Fitting a helical minibinder to a carrier domain

The site poses a mixed chemical problem: acidic and basic side chains sit among hydrophobic ones on the target's helices, while a neighboring loop exposes backbone groups that need polar partners. The target is a carrier domain-containing protein from Candidatus Gottesmanbacteria, and the binder is a 67-residue minibinder. All structures and changes in binding described here come from computation, and none is confirmed by measurement.

Target sequence: MNNLGSIKNIISEQFGVSDNIIEPDAKLASDLNLTQLEIIDILTILSRKLKFALPDNIDIESIKSVSDIQNLIEENSEDL

Starting binder sequence: SEERRERRQEGLWAVSDAFAPGRKELRRQIREAVANGDSEEEVERLKAAYEPFREAFGREVAKVYAA

In silico complex, binder last:
Amino acid sequence: MNNLGSIKNIISEQFGVSDNIIEPDAKLASDLNLTQLEIIDILTILSRKLKFALPDNIDIESIKSVSDIQNLIEENSEDL
Amino acid sequence: SEERRERRQEGLWAVSDAFAPGRKELRRQIREAVANGDSEEEVERLKAAYEPFREAFGREVAKVYAA
Repeated sequence: MNNLGSIKNIISEQFGVSDNIIEPDAKLASDLNLTQLEIIDILTILSRKLKFALPDNIDIESIKSVSDIQNLIEENSEDL
Repeated sequence: SEERRERRQEGLWAVSDAFAPGRKELRRQIREAVANGDSEEEVERLKAAYEPFREAFGREVAKVYAA
């Protein structure tokens, strides 16, 4: 299950980030200029589109790169 | 608890939906103004209009987590 396409779509289309710089190792704050609140919003939008459960207590400081978003999605998509 | 998690998730979805149109438009205006080489005054005006919007979004998110 590769969610990178969905992540890139949301960040580029809804947050105005150039698609070509959205790579797994891109840093959300320094490379993509996203704030912690925007990262929470991205996760919120993705949770509905990709149908995974947002954790009760998101450790937002640990979510620094696009790959961290991918890992969070994968870890919570099998919460059945 | 599971009920609290569900209420929070539904609340976050509602806040995100309410703010999405304004966020998309304001971020698009700023991006296009910079790309078009608009004056620093115009870009700053757009950024200033975005700031209260972002603060309001943060307050609504905080309310969801406090509930």

The binder's first helix runs from the target's Leu54 and Asp56, past Thr44, Arg48 and Asp41, to Gln14 and Phe15. Its second helix lies over the target's Leu37. Each candidate is compared with the template, the best design so far, which is initially the starting sequence. Substitutions always refer to the binder.

Owing to Ala20Gln, the complex is predicted to weaken. Ala20, in the first helix, has no steady contact with the target, and the glutamine candidate yields no reliable bound structure. A longer side chain may be hard to accommodate here. The template keeps alanine.

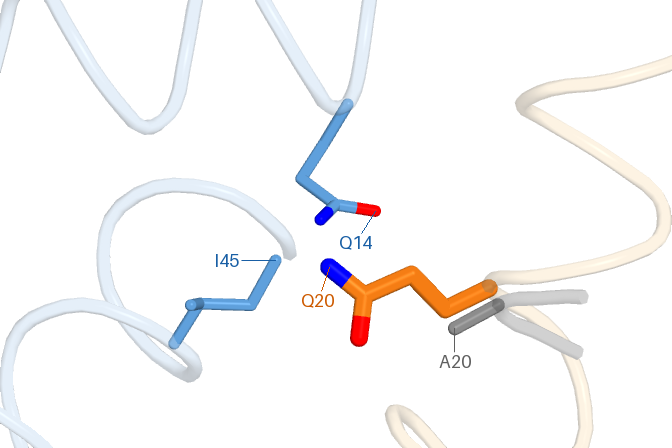
Ala20Gln near the target's Gln14 and Ile45, with the old side chain gray, the new one orange and target residues blue. The close-ups each come from a single predicted structure, whose polar contacts are dashed; a bond that most other predictions lack is treated as absent in the text.

Asp17Glu, when placed in the template, leaves predicted binding about where it was. The first-helix aspartate forms a salt bridge with the target's Arg48, whereas the longer glutamate finds no steady partner. The binder's Trp13 loses its hydrogen bonds to the target's Thr44 and Ser47 but settles against Ile45, and the binder's Val61 meets the target's Leu37. The new packing may offset the polar losses. Asp17 stays.

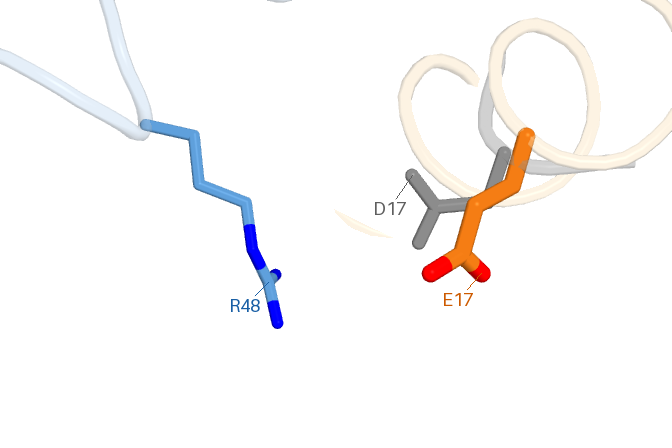
Asp17Glu beside the target's Arg48.

Following Lys24Ser, the target is expected to be bound less well than by the template. Lys24, in the first helix, rests against the target's Gln14, and with serine the binder cannot be placed confidently. Serine is probably too short to supply that packing, and it is set aside.

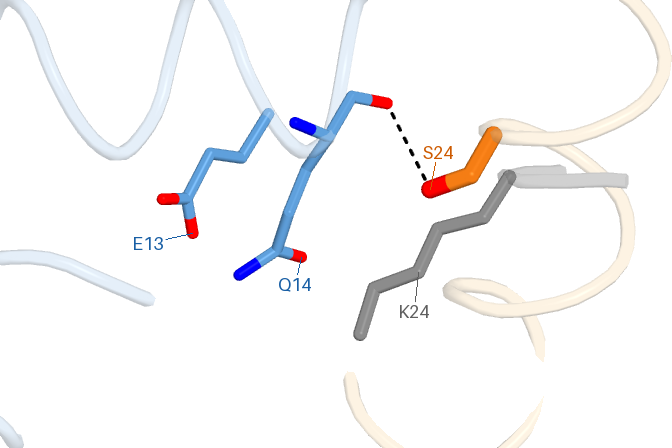
Lys24Ser beside the target's Glu13 and Gln14.

With Leu12Val in place, the binder is predicted to underperform the template by a wide margin. Leu12 only grazes the target's Thr44 and Leu54, and the valine candidate has no dependable docking. Valine is shorter and less favorable in a helix, either of which could account for the loss. Leucine remains.

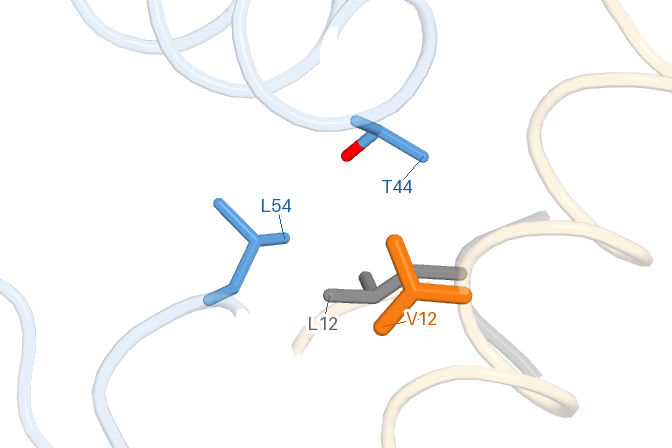
Leu12Val with the target's Thr44 and Leu54.

Owing to Tyr65Ile, the modelled complex weakens. Tyr65, near the end of the second helix, brushes the target's Ile40 and Ile58, and isoleucine leaves the bound arrangement uncertain. Such light contacts do little to explain the result. The tyrosine is kept.

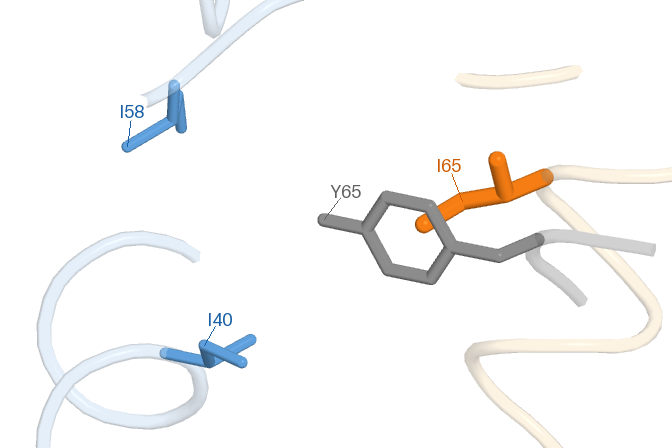
Tyr65Ile with the target's Ile40 and Ile58.

Val61Ile, when placed in the template, shifts predicted binding unfavorably. Val61, also in the second helix, has no persistent target contact, and the isoleucine candidate gives no trustworthy complex. The extra carbon may crowd its surroundings, though no contact shows this. Valine stays.

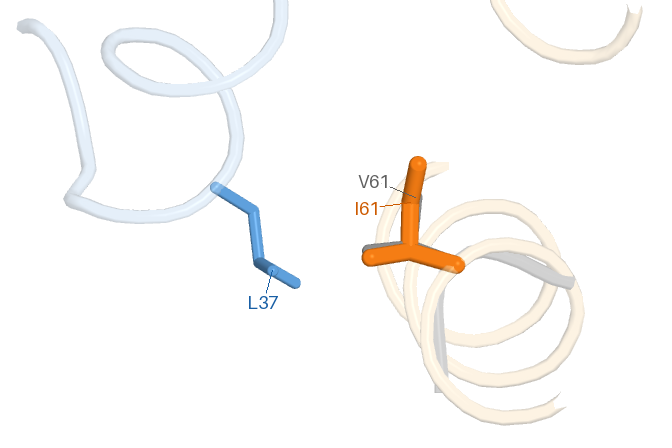
Val61Ile near the target's Leu37.

Following Trp13Gln, the target is predicted to be held less well. The first-helix tryptophan lies against the target's Thr44 and Arg48 and hydrogen-bonds to Ser47 and the Thr44 backbone. With glutamine, no convincing binding mode emerges to show what replaces these interactions, and the candidate is dropped.

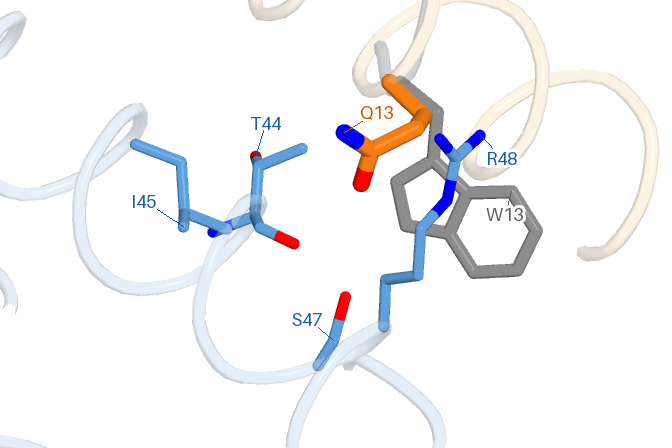
Trp13Gln among the target's Thr44, Ile45, Ser47 and Arg48.

With Trp13Asn in place, the binder roughly matches the template in the prediction. Of the tryptophan's contacts, asparagine retains only the packing on the target's Arg48. The binder's Gln9 moves its hydrogen bond from the target's Leu54 backbone to Ser47, and the binder's Leu12 settles onto the target's Thr44. These neighbors appear to compensate, so a large ring is not the only workable option. The template retains Trp13.

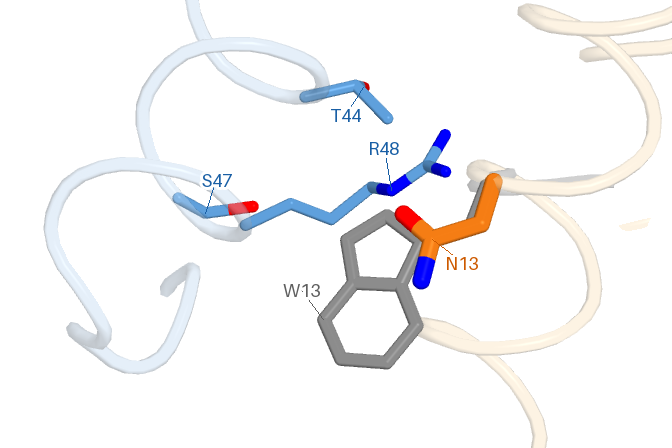
Trp13Asn with the target's Thr44, Ser47 and Arg48.

Owing to Arg8Val, the complex is predicted to strengthen greatly. Arg8, early in the first helix, engages the target's Asp56 through a salt bridge, a backbone hydrogen bond and packing, and valine keeps only the packing. The binder's Arg4 now lies against Asp56 and pairs with its charge, while Arg5 gives up its own salt bridge there and packs against the target's Ala53. A compact residue plausibly relieves crowding among the arginines and lets the helix seat better on the loop. This candidate becomes the template.

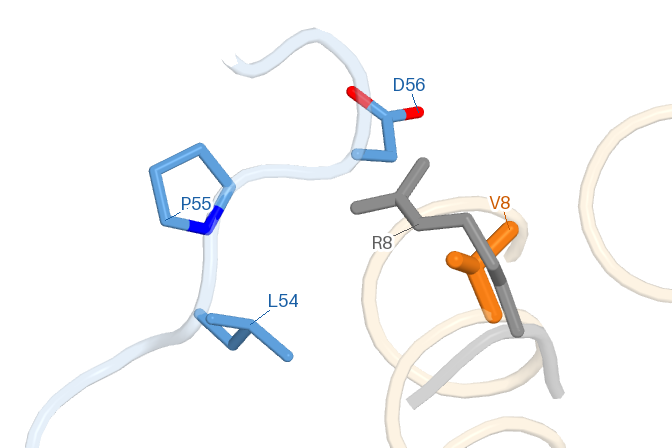
Arg8Val beside the target's Leu54, Pro55 and Asp56.

Lys24Met, when placed in the new template, leaves computed binding essentially unchanged. Methionine lies against the target's Gln14 as lysine does, suggesting that the hydrocarbon portion matters more than the positive charge. It is not adopted.

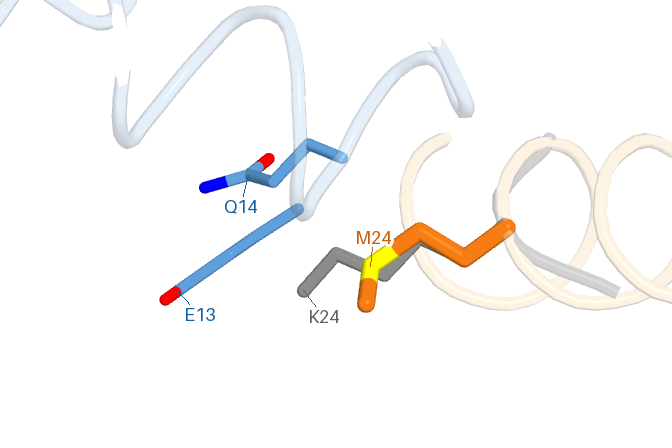
Lys24Met beside the target's Glu13 and Gln14.

Following Ala20Gln, now alongside Val8, the target is expected to be bound less well than by the template. Unlike alanine, glutamine packs against the target's Gln14 and Ile45, but the binder's Arg23 loses its hydrogen bonds to the Gln14 side chain and backbone. The added contact seems to come at a neighbor's expense, and Ala20 stays.

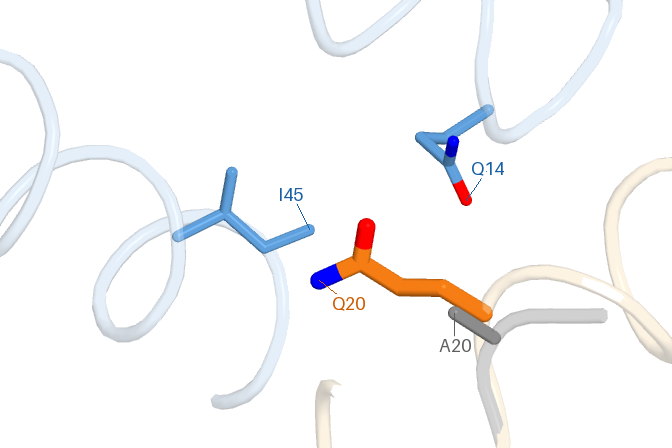
Ala20Gln with the target's Gln14 and Ile45.

With Leu12Val in place on the Val8 background, the binder is predicted to fall far short of the template. Leu12 now packs against the target's Thr44, and valine again gives no reliable complex. Leucine's reach and helical preference are the likely advantages, and it is retained.

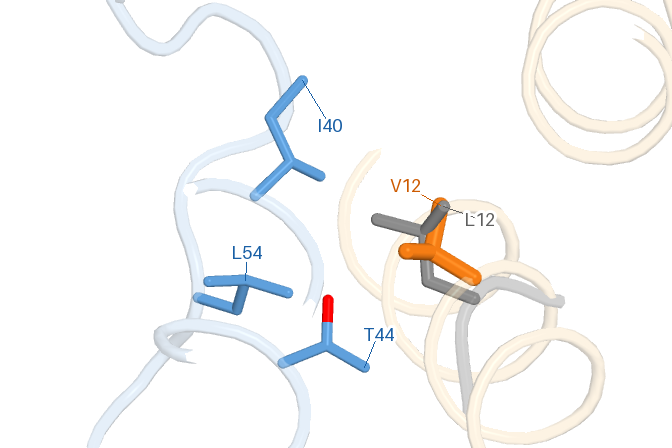
Leu12Val, laid onto the earlier design's pose, with the target's Ile40, Thr44 and Leu54.

Owing to Ser1Ala, the predicted complex weakens. Ser1, just ahead of the first helix, skims the target's Asp56, whereas alanine makes no steady contact. The binder's Arg5 also loses its packing against the target's Ala53 and Leu54. Serine often caps the start of a helix, so its hydroxyl may help position this end. It stays.

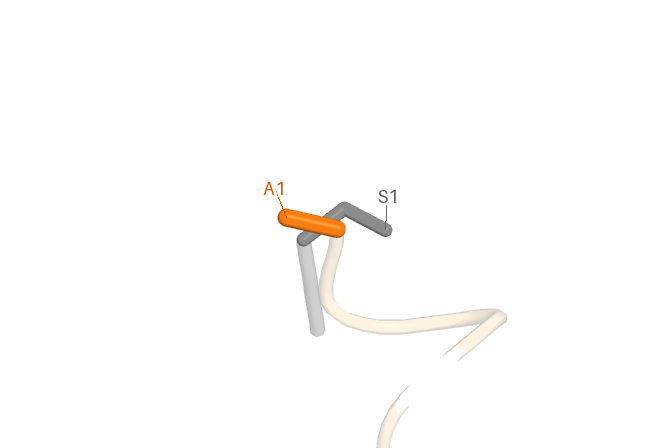
Ser1Ala, with no target residue close enough to be drawn.

Lys24Leu, when placed in the template, shifts predicted binding favorably. Leucine packs against the target's Gln14, as lysine and methionine do, so the contacts alone do not explain the gain. It may offer the surface that serine lacks with less flexibility than the two longer chains. The template now carries Val8 and Leu24.

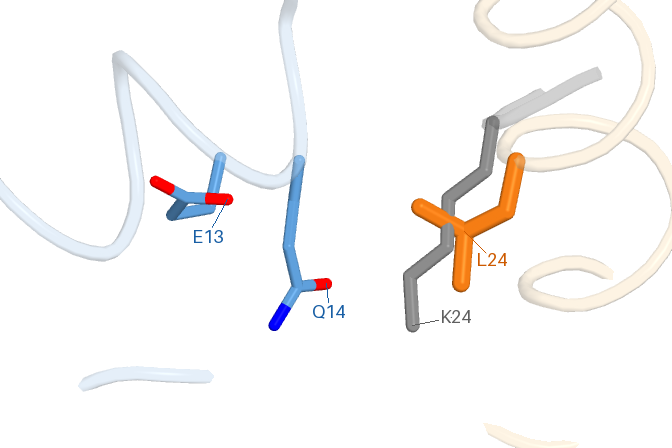
Lys24Leu beside the target's Glu13 and Gln14.

Following Ala20Gln in this updated template, the target is expected to be bound far less well. Glutamine adds a hydrogen bond to the target's Gln14 where alanine has no steady contact, and the binder's Arg27 gains a salt bridge with the target's Glu38. These gains do not explain the loss, but glutamine fares poorly on every background, which suggests limited room. Alanine is kept.

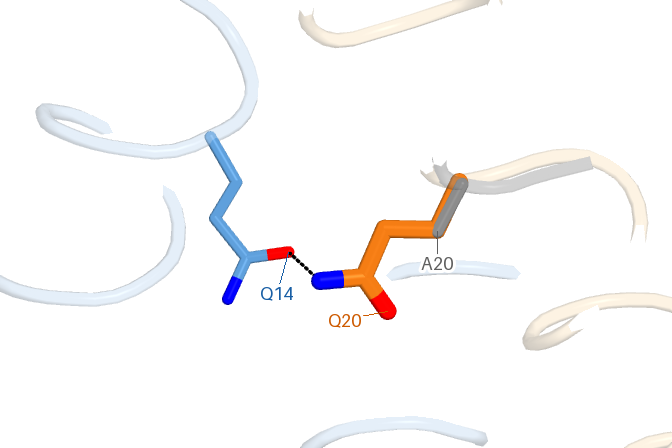
Ala20Gln beside the target's Gln14.

With Arg23Ile in place, the binder trails the template by a large predicted margin. Arg23, in the first helix, hydrogen-bonds to the target's Gln14 side chain and backbone, lies against Phe15 and forms a salt bridge with Asp41. Isoleucine, shorter and nonpolar, merely brushes Asp41. The binder's Arg27 gains a salt bridge with the target's Glu38, apparently too little to replace that network. Arg23 remains.

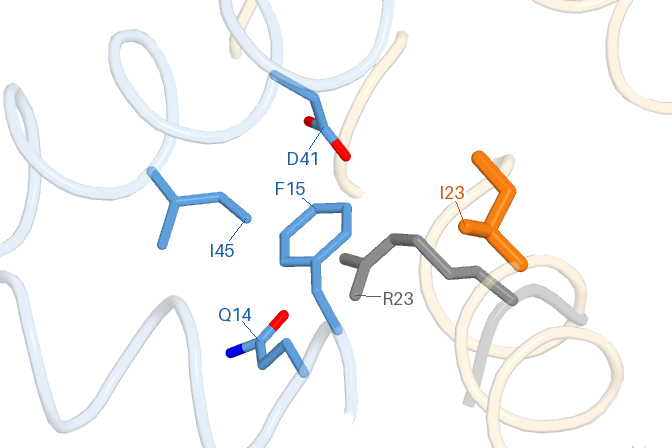
Arg23Ile among the target's Gln14, Phe15, Asp41 and Ile45.

Owing to Gln9Arg, the modelled complex weakens sharply. Gln9, in the first helix, packs against the target's Leu54 and hydrogen-bonds to its backbone, while the arginine candidate cannot be docked with confidence. A longer, charged side chain probably fits poorly where a neutral amide meets the loop. Glutamine stays.

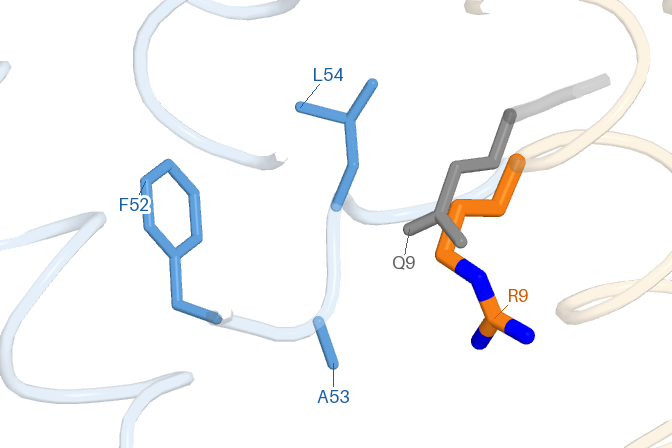
Gln9Arg beside the target's Phe52, Ala53 and Leu54.

Trp13Phe, when placed in the template, moves predicted binding unfavorably. Here tryptophan hydrogen-bonds to the target's Ser47, packs against Arg48 and also bonds to that arginine through backbone. Phenylalanine packs against Thr44 and Arg48 without those hydrogen bonds, while the binder's Gln9 gains bonds to the target's Ser47 and Phe52 backbone. Losing the indole NH may contribute, but since asparagine is tolerated and glutamine is not, neither size nor polarity alone explains this position. Trp13 stays.

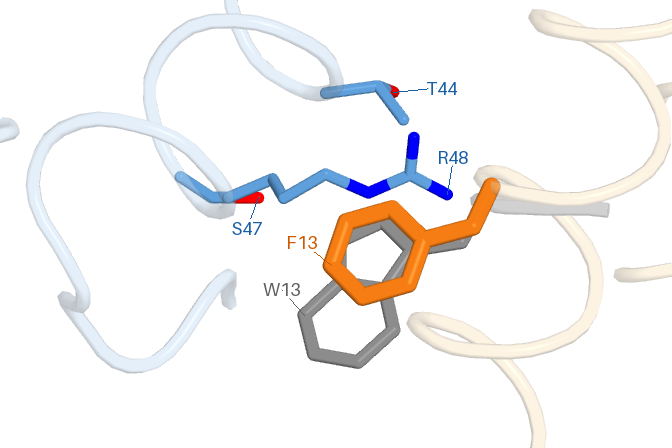
Trp13Phe with the target's Thr44, Ser47 and Arg48.

The best design overall is Arg8Val + Lys24Leu, with a confidently modelled interface and much better predicted binding than the start.

Final binder sequence: SEERRERVQEGLWAVSDAFAPGRLELRRQIREAVANGDSEEEVERLKAAYEPFREAFGREVAKVYAA

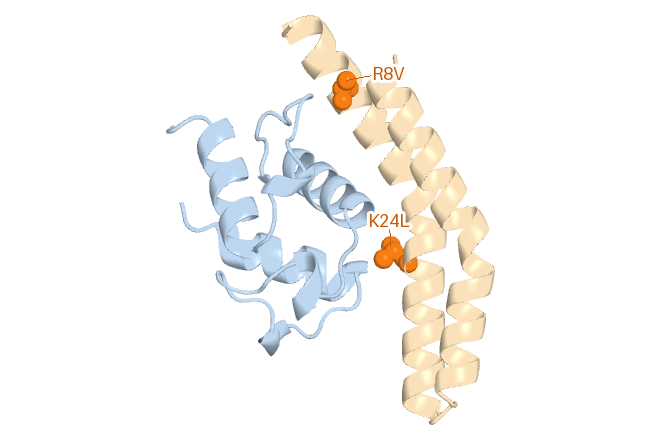
The whole final complex, with the target pale blue, the binder pale orange and the side chains that differ from the start as orange spheres.

The predictions favor a binder whose first helix carries most of the interface. At the target's Asp56 loop, they favor compact Val8, with Arg4 supplying the salt bridge, Arg5 lying along the loop and Ser1 preceding the helix. Neutral Gln9 meets the target's Leu54 backbone, Leu12 covers Thr44, and Trp13 engages Ser47 and Arg48. Farther along, Arg23 links the target's Gln14, Phe15 and Asp41, with small Ala20 nearby and hydrophobic Leu24 against Gln14. The binder's Ser16, Asp17, Arg27, Phe57 and Val61 complete the contact surface.

The predictions most strongly disfavor valine at binder position 12, arginine at 9, isoleucine at 23 and glutamine at 20, even when that glutamine adds contacts. They also argue against serine at 24, glutamine or phenylalanine at 13, alanine at 1, and isoleucine at 61 or 65. On this target, the models appear to reward a side chain that fits with its neighbors over one that simply makes more contacts.